Q: The target is an HNH domain-containing protein, with this sequence: MEAGHRCAVPTCKQTAALQFAHIVPWSEARSHEFGNMIVLCAICHARYDTRGEIDRKSILGYKSNLAVLNSRYGELERRLLNWFGRDPSAHYVDLDRSIETRLQLSFLINDGLLELWEIEGGAEMVVNGFTVGKKDRYIITRRGREMIRHLDAAEPILDA

The starting design is a minibinder: GPDLREVAMRAFDEESAKKLVPAVKATLRERGIEPSSITRPEALDMMFKASDELERQGVDIERK

This is the structural model for those sequences.
Amino acid sequence: MEAGHRCAVPTCKQTAALQFAHIVPWSEARSHEFGNMIVLCAICHARYDTRGEIDRKSILGYKSNLAVLNSRYGELERRLLNWFGRDPSAHYVDLDRSIETRLQLSFLINDGLLELWEIEGGAEMVVNGFTVGKKDRYIITRRGREMIRHLDAAEPILDA
Amino acid sequence: GPDLREVAMRAFDEESAKKLVPAVKATLRERGIEPSSITRPEALDMMFKASDELERQGVDIERK
């Protein structure tokens, strides 16, 4: 599912009451093709279809950006972008040191959206209440925040 | 103790680091914390908190 079982509106991301919504109404397009369909929660579906609170340009932008995210980034990378997007004040996340995790996040790192900082020692490091073994710190960059801003604004995220 | 300028420049541009280092030093003095007693990760966290406070005050802070 292109939106990962969530509402396609970035500021919503509701997981309940998901519906398939026509981008161009059935009465006009007479189309149920994938390109004319998007997954929205019932609330955002009404915001789009009946209340005019979300315009068609935004819906098309959300759909286009989901296709880019799904083709370029893995699941952990997309989850992490979403996590940072839901918390504008967050500067980093600390994850258990793991070669597998570094590899799973490699496209965000290579694209310059995250920066990896190895944290020395284990128990001497307390972050967000953890007293743990070795950690890696993944710091969101300026470019990472710009990407999230583009997603929220339904602006294209591909570099030309 | 950690090199506060080096830590700040890990995540911030040079102009921002010049503002953040004094702010973190002032926080350490205010709390009675010896600069040699904090780790590099703790120093970076203090840089982010100082950054948030300075931005709230309208000071320009730029990330890398």
């Amino acid at each position: 599912m292109e939106a990962g079982h969530r509402c396609a509106v970035p500021t919503c991301k509701q997981t309940a009451a998901l519906q398939f919504a026509h981008i161009v109404p059935w009465s006009e397009a007479r189309s149920h093709e994938f390109g004319n369909m998007i997954v929205l929660c019932a609330i955002c579906h009404a915001r789009y279809d009946t209340r005019g609170e979300i315009d068609r340009k935004s819906i098309l932008g959300y759909k286009s950006n989901l296709a880019v995210l799904n083709s370029r980034y893995g699941e952990l990378e997309r989850r992490l972008l979403n996590w940072f997007g839901r918390d504008p004040s967050a500067h980093y996340v600390d994850l258990d040191r793991s070669i597998e995790t570094r590899l799973q996040l490699s496209f965000l790192i290579n694209d310059g959206l995250l920066e990896l900082w190895e944290i020395e020692g284990g128990a001497e490091m307390v972050v967000n209440g953890f007293t743990v073994g070795k950690k890696d710190r993944y710091i969101i960059t300026r470019r990472g925040r710009e990407m999230i801003r583009h997603l929220d604004a339904a602006e294209p995220i591909l570099d030309a | 103790g950690p090199d506060l300028r080096e830590v700040a420049m890990r995540a911030f541009d040079e102009e921002s680091a010049k503002k953040l280092v004094p702010a973190v030093k002032a926080t350490l003095r205010e709390r009675g914390i010896e600069p040699s007693s904090i780790t590099r990760p703790e120093a970076l966290d203090m840089m982010f908190k100082a950054s948030d406070e300075l931005e709230r005050q309208g000071v320009d802070i730029e990330r890398k």

A: Nothing here is measured in a lab, so every structure and every effect on binding is a computed prediction.

Q: The binder's Val7, in helix 1, only grazes the target's Trp117. Does V7K improve complementarity with the target?

A: No, predicted binding worsens sharply, and the mutant has no reliable bound arrangement. A long, charged lysine probably fits badly where a compact, nonpolar valine sits beside the interface. Val7 stays.

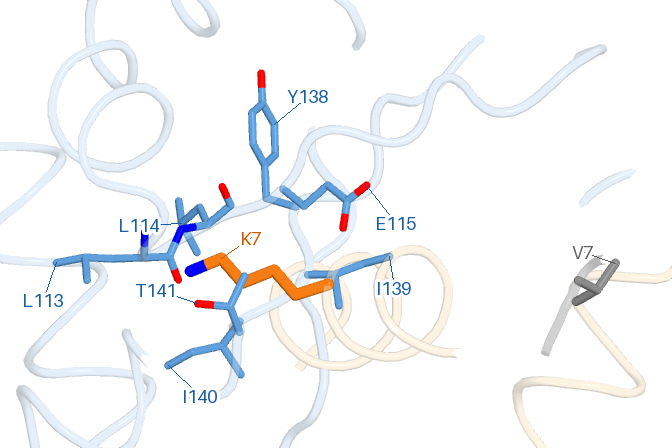
V7K laid onto the earlier design's pose near target Leu114, Glu115 and Ile139, with the old side chain gray, the new one orange and target residues blue. Here and below, any dashes link polar atoms that lie close in one sampled model; the discussion ignores those that don't recur across predictions.

Q: The binder's Arg5, in helix 1, and Asp60, in a loop, make no lasting contact with the target. Should R5L with D60P be avoided?

A: No, the pair boosts predicted binding and becomes the best design so far. Neither new residue holds the target, so contacts don't explain the gain. Proline might stiffen the loop, but either mutation could be responsible.

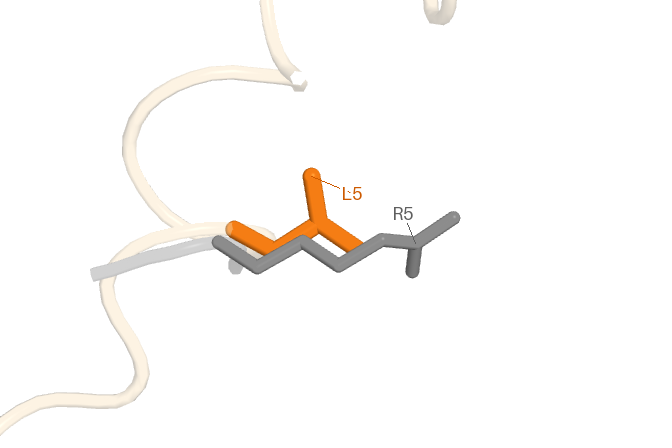
R5L, with no target residue close enough to be drawn.

Q: The binder's Phe48, in helix 3, rests against target His91 and Tyr92, while its last residue, Lys64, forms a backbone-to-backbone hydrogen bond with target Arg142. How do you rate F48S with K64Y?

A: Very harmful, most likely, with no convincing complex predicted. Serine is probably too small and polar to replace a ring lying against other rings, though Tyr64 may contribute too.

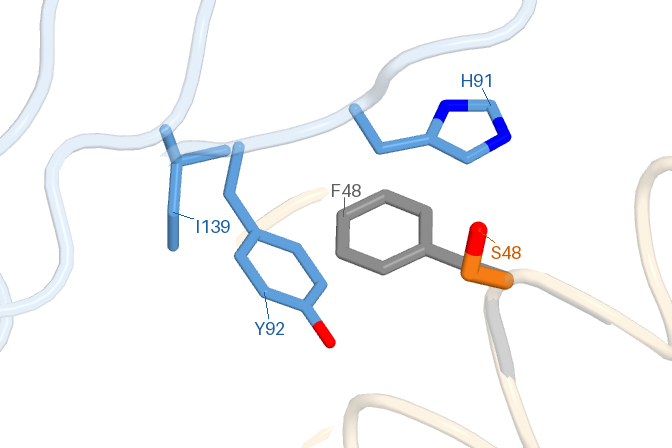
F48S laid onto the earlier design's pose, beside target His91, Tyr92 and Ile139.

Q: In the binder's helix 3, Arg40 lies against target Trp117 and Asp45 hydrogen-bonds to target Tyr92. In what direction, if any, do R40N and D45S move binding?

A: Downward, by prediction. Ser45 hydrogen-bonds to both Tyr92 and target Arg137, but Asn40 only brushes Trp117. The shorter side chain covers less of the tryptophan, which may matter, as may the loss of charge at either position.

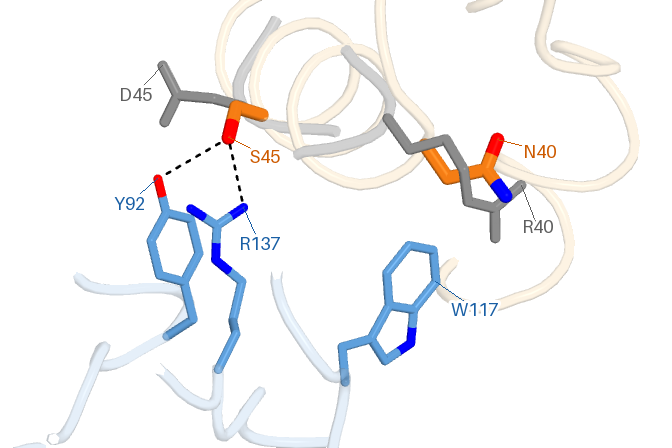
R40N and D45S with target Tyr92, Trp117 and Arg137.

Q: Suppose F48H and R63Y are introduced. The binder's Phe48 meets target His91 and Tyr92, and its loop residue Arg63 hydrogen-bonds to the backbone of target Ile140. What happens to binding?

A: It is expected to weaken greatly, and the binder finds no dependable placement. Histidine is more polar than phenylalanine, and tyrosine lacks arginine's flexible, charged tip. This mutant can't separate those effects.

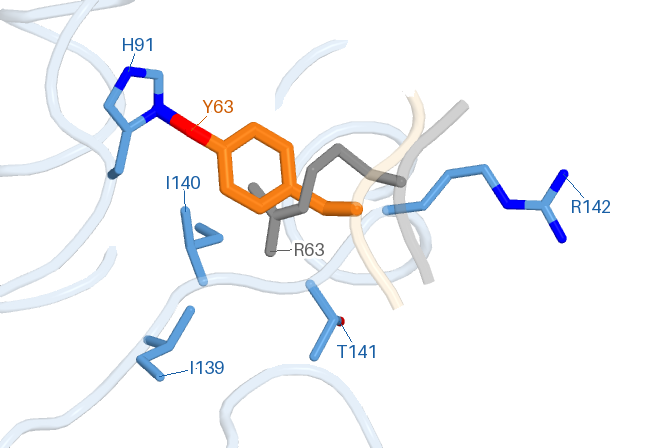
R63Y near target His91, Ile140 and Arg142.

Q: Do R40V and D45E strengthen the hold? They replace the binder's arginine on target Trp117 and its aspartate bonded to target Tyr92.

A: No, predicted binding gets weaker. Val40 still leans on Trp117 and Glu45 still bonds to Tyr92, so the contacts offer no clear explanation. Keeping the same partners may not be enough when side-chain length changes.

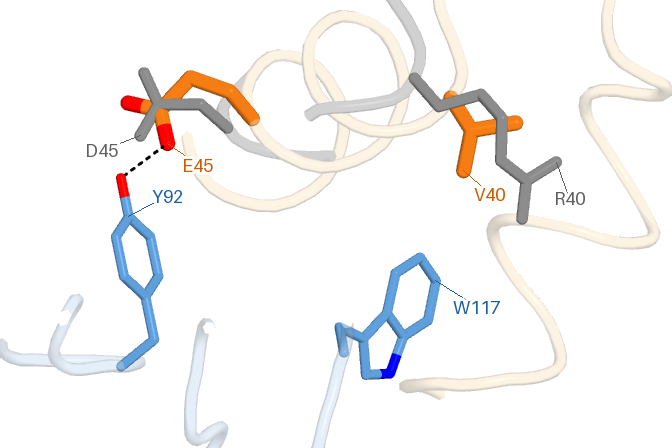
R40V and D45E beside target Tyr92 and Trp117.

Q: The binder's Leu44, in helix 3, sits against target Trp117, and Arg63 bonds to the backbone of target Ile140. Do L44M and R63F improve the fit?

A: No, modelled binding worsens. Met44 keeps the Trp117 contact, Phe63 settles against target His91 and Arg142, and binder Lys64 gains a salt bridge with target Glu115. However, the Ile140 bond disappears, as do the hydrogen bonds from binder Pro41's backbone to target Arg137 and from binder Asp52 to His91. The new contacts apparently don't repay those losses.

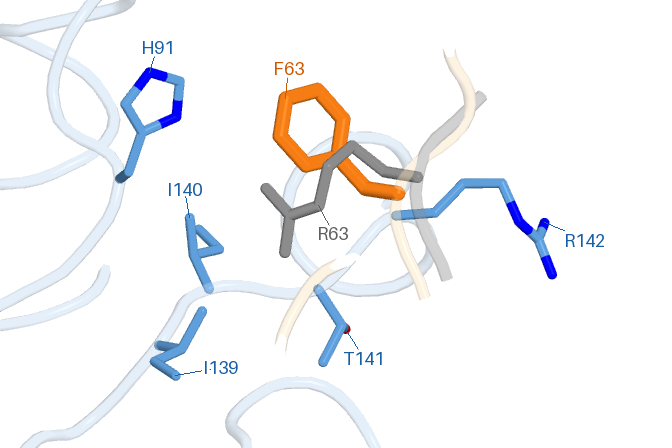
R63F among target His91, Ile140 and Arg142.

Q: The binder's Ala11, in helix 1, has no persistent contact with the target. Should A11V be avoided?

A: Yes, predicted binding drops. Val11 gains no stable contact, and binder Lys64 loses its backbone bond with target Arg142. The bulkier, branched side chain may nudge the binder's own packing, with effects felt at its tail.

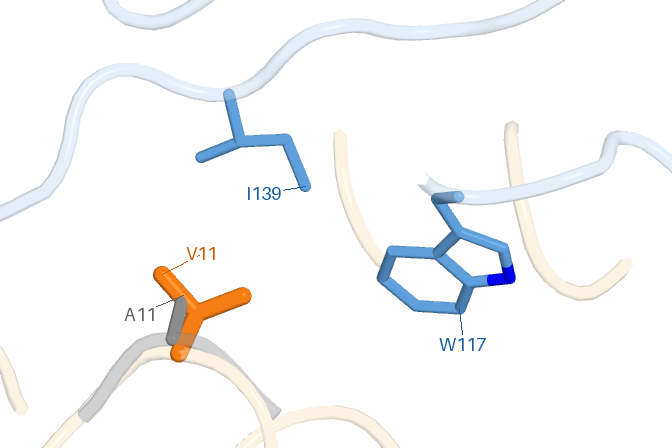
A11V with target Trp117 and Ile139.

Q: How do you rate I38V, at a binder loop position with no regular target contact?

A: Neutral, most likely, as the prediction hardly moves. Valine also stays clear of the target, and trimming one carbon here seems tolerated. The best design so far keeps Ile38.

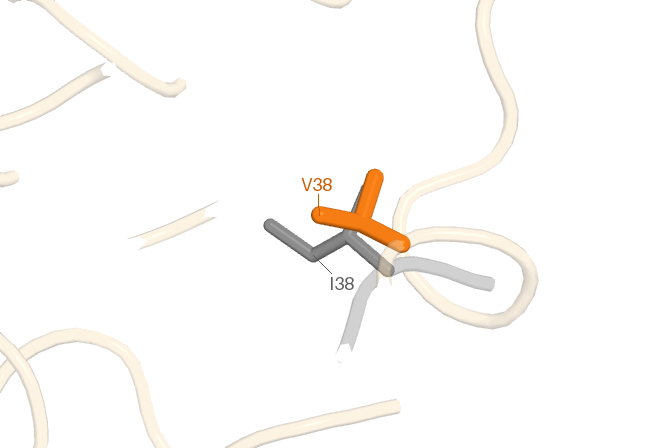
I38V, with no target residue near enough to show.

Q: The binder's Arg10, in helix 1, forms a salt bridge with target Glu115, bonds to the backbone of target Leu116 and lies along target Trp117. Binder Asp45 bonds to target Tyr92. Which way do R10V and D45F move binding?

A: Steeply downward in the prediction, leaving no trustworthy complex. Neither nonpolar side chain can make the polar bonds of the residue it replaces, which probably explains the fall, though the share of each is unknown.

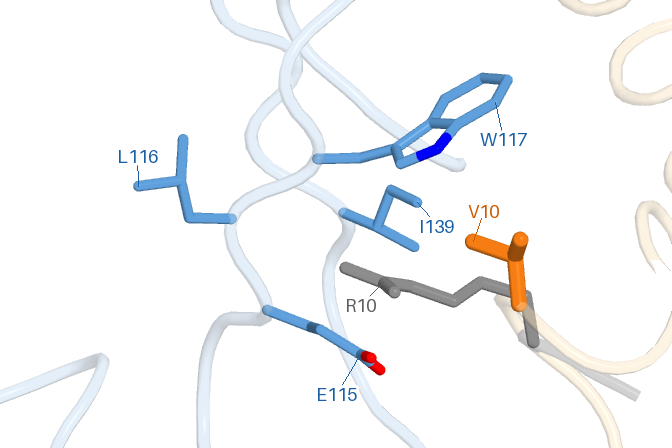
R10V beside target Glu115, Leu116 and Trp117.

Q: Suppose L44I and D45M replace the binder's leucine on target Trp117 and its aspartate bonded to target Tyr92. What happens?

A: Binding probably weakens a great deal, and no bound structure is predicted with confidence. Isoleucine branches near the backbone and may sit less well in the helix, while methionine is a poor hydrogen-bond partner. Either could be the cause.

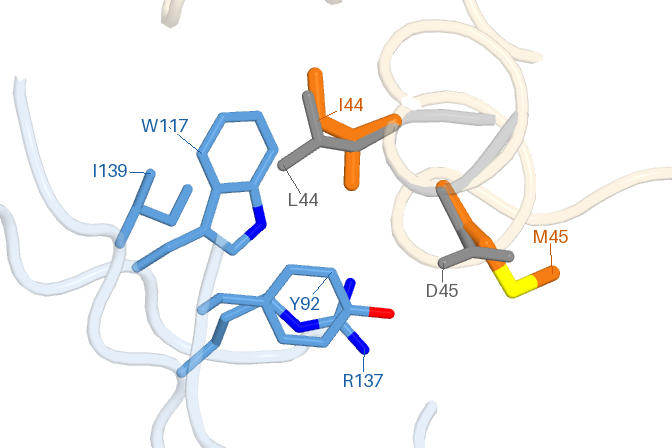
L44I and D45M with target Tyr92, Trp117, Arg137 and Ile139.

Q: The binder's Pro41, in helix 3, touches target Ile119, and its backbone hydrogen-bonds to target Arg137. Does P41D strengthen the hold?

A: Yes, it strengthens predicted binding, giving a new best design so far. Asp41 keeps both contacts and adds hydrogen bonds to target Trp117 and the backbones of target Glu120 and Gly121. Binder Arg40 now also touches Glu120, forms a salt bridge with it and bonds to the backbone of target Glu118. A short polar side chain seems to satisfy groups around this target loop that proline's ring cannot.

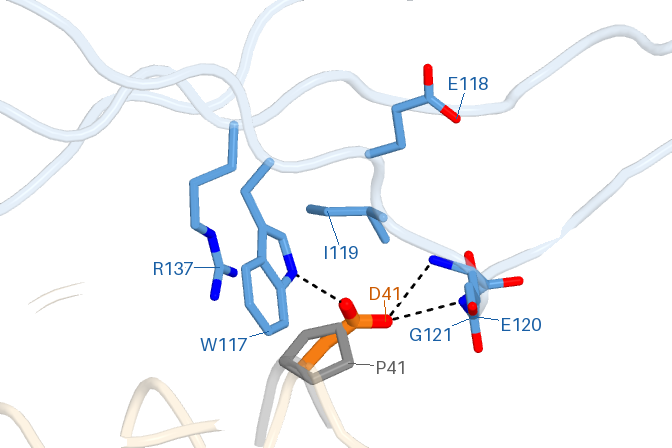
P41D with target Trp117, Ile119, Glu120, Gly121 and Arg137.

Q: Binder Arg40 now engages target Trp117, Glu118 and Glu120, and Lys64 has its backbone bond with target Arg142. Do R40K and K64Q improve complementarity?

A: No, predicted binding is far worse, with no credible placement on the target. Lysine keeps the charge at position 40 but lacks arginine's flat, hydrogen-bonding head, which may be what suits this spot. An effect of Gln64 can't be excluded.

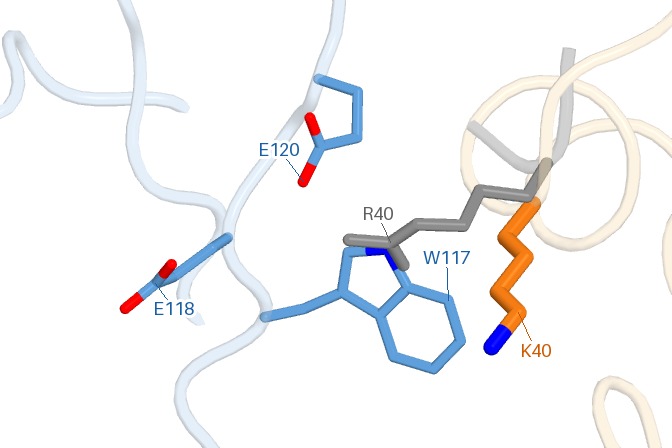
R40K near target Trp117, Glu118 and Glu120.

Q: Should F48N be avoided? It replaces the binder's ring against target His91 and Tyr92.

A: Yes, predicted binding drops heavily, and no well-defined complex emerges. With only one mutation, this ties the loss to position 48. A small polar amide probably cannot cover those target rings as phenylalanine does.

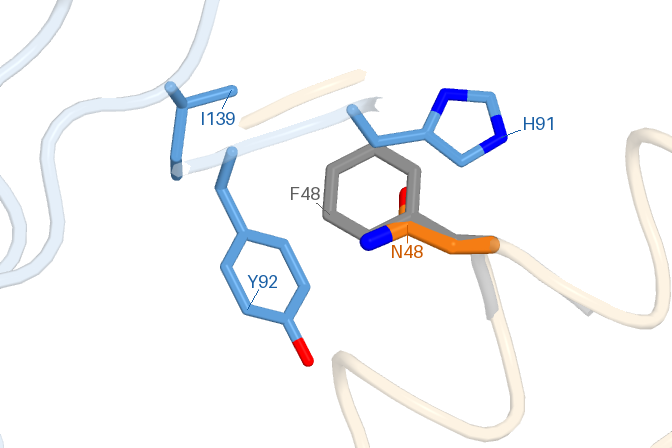
F48N laid onto the earlier design's pose, near target His91, Tyr92 and Ile139.

Q: How do you rate R63E with K64P? The binder's Arg63 bonds to the backbone of target Ile140, and Lys64 to that of target Arg142.

A: Strongly harmful, by prediction. Glu63 rests on Arg142, Pro64 rests on target Ile139, and binder Glu62 gains a salt bridge with Arg142. But both original hydrogen bonds go, along with binder Arg10's salt bridge to target Glu115. Glutamate cannot donate a hydrogen bond as arginine does, and proline has no backbone NH, so the tail probably loses its anchoring.

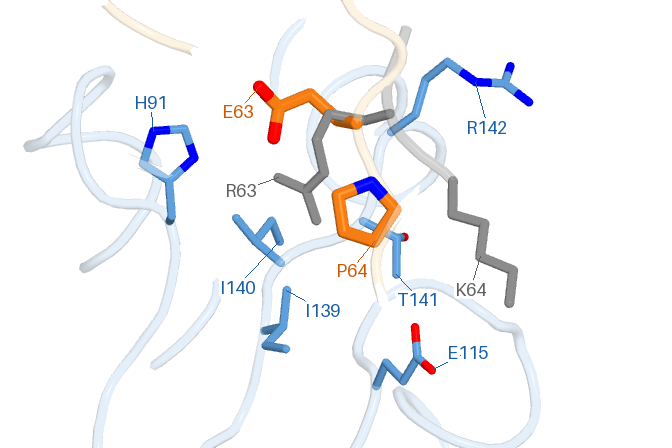
R63E and K64P with target Glu115, Ile139, Ile140 and Arg142.

Q: In what direction does F48H alone move binding, again replacing the binder's contact with target His91 and Tyr92?

A: Far downward, with the predicted placement again unreliable. Histidine is enough to cause this without R63Y. Together with the serine and asparagine mutants, it suggests that the site needs a large nonpolar surface, which a smaller, polar ring doesn't supply.

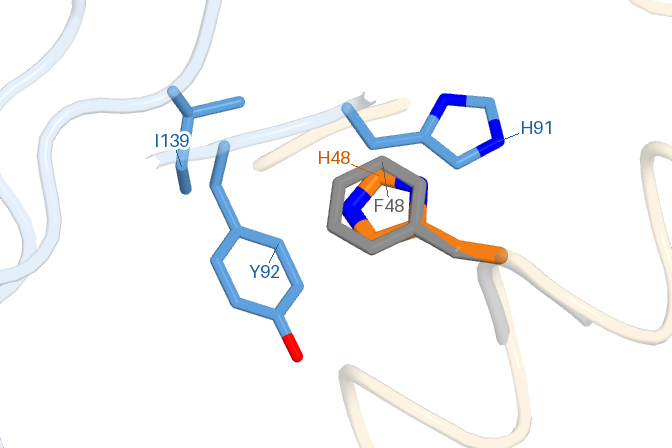
F48H laid onto the earlier design's pose, next to target His91, Tyr92 and Ile139.

Q: Suppose E6A and D41T are introduced. The binder's Glu6, in helix 1, has no sustained target contact, while Asp41 touches target Ile119 and hydrogen-bonds with target Trp117, Glu120, Gly121 and Arg137. What happens to binding?

A: It is predicted to improve, and both mutations are kept. Ala6 makes no lasting contact. Thr41 retains Ile119 and the Trp117 bond, gives up Gly121 and Arg137, and bonds to Glu120 through both side chain and backbone. Binder Arg40's backbone also bonds to Glu120, Asp45 gains a salt bridge with Arg137, and Arg63 gains a hydrogen bond to target His91. Threonine may help by staying polar without placing a negative charge beside Glu120, but E6A could share the credit.

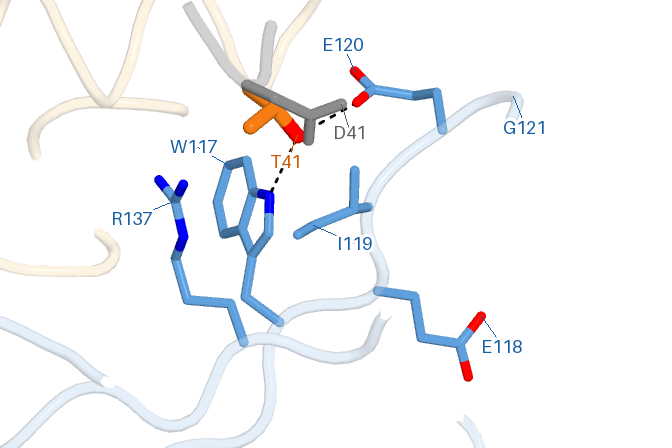
D41T with target Trp117, Ile119, Glu120 and Arg137.

Q: Which design is best overall?

A: That last mutant, which differs from the start by R5L, E6A, P41T and D60P. It is predicted to bind far better than the starting design, with a confidently modelled interface.

Its sequence is: GPDLLAVAMRAFDEESAKKLVPAVKATLRERGIEPSSITRTEALDMMFKASDELERQGVPIERK

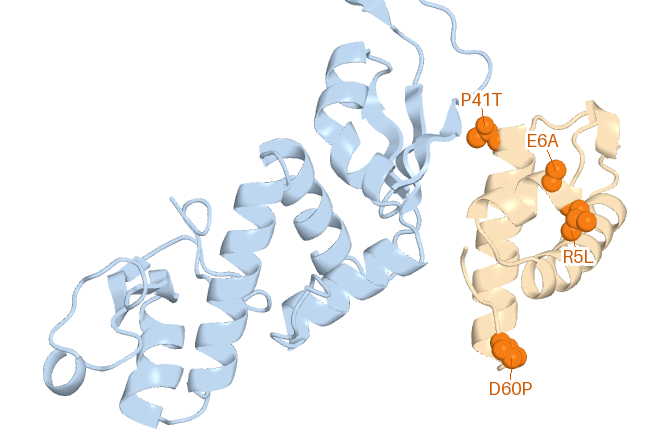
The whole final complex, with the target pale blue, the binder pale orange and the side chains that differ from the start as orange spheres.

Q: What does this target want from a binder?

A: The predictions favor covering its aromatic residues and surrounding that packing with well-placed polar bonds. The binder's Phe48 supplies a large nonpolar ring for target His91 and Tyr92, while its Val7, Arg10, Arg40 and Leu44 gather around target Trp117. Binder position 41 suits a short hydrogen-bonding side chain facing Trp117 and the target's Glu120 loop, with threonine in the best design.

They also favor keeping binder Arg10 for target Glu115 and Leu116, Asp45 for target Tyr92 and Arg137, and Asp52 for His91. In the binder's tail, Arg63 and the backbone of Lys64 hold target Ile140 and Arg142. Support for these is less direct, since Asp52 is never mutated and the others change only in pairs.

The clearest things to avoid in the binder are smaller polar residues at 48, lysine at 7 and extra bulk at 11. Mutants that replace the arginines at 10, 40 or 63, Leu44, Asp45 or Lys64 are all predicted to bind less well, even when the swap looks conservative or creates new contacts.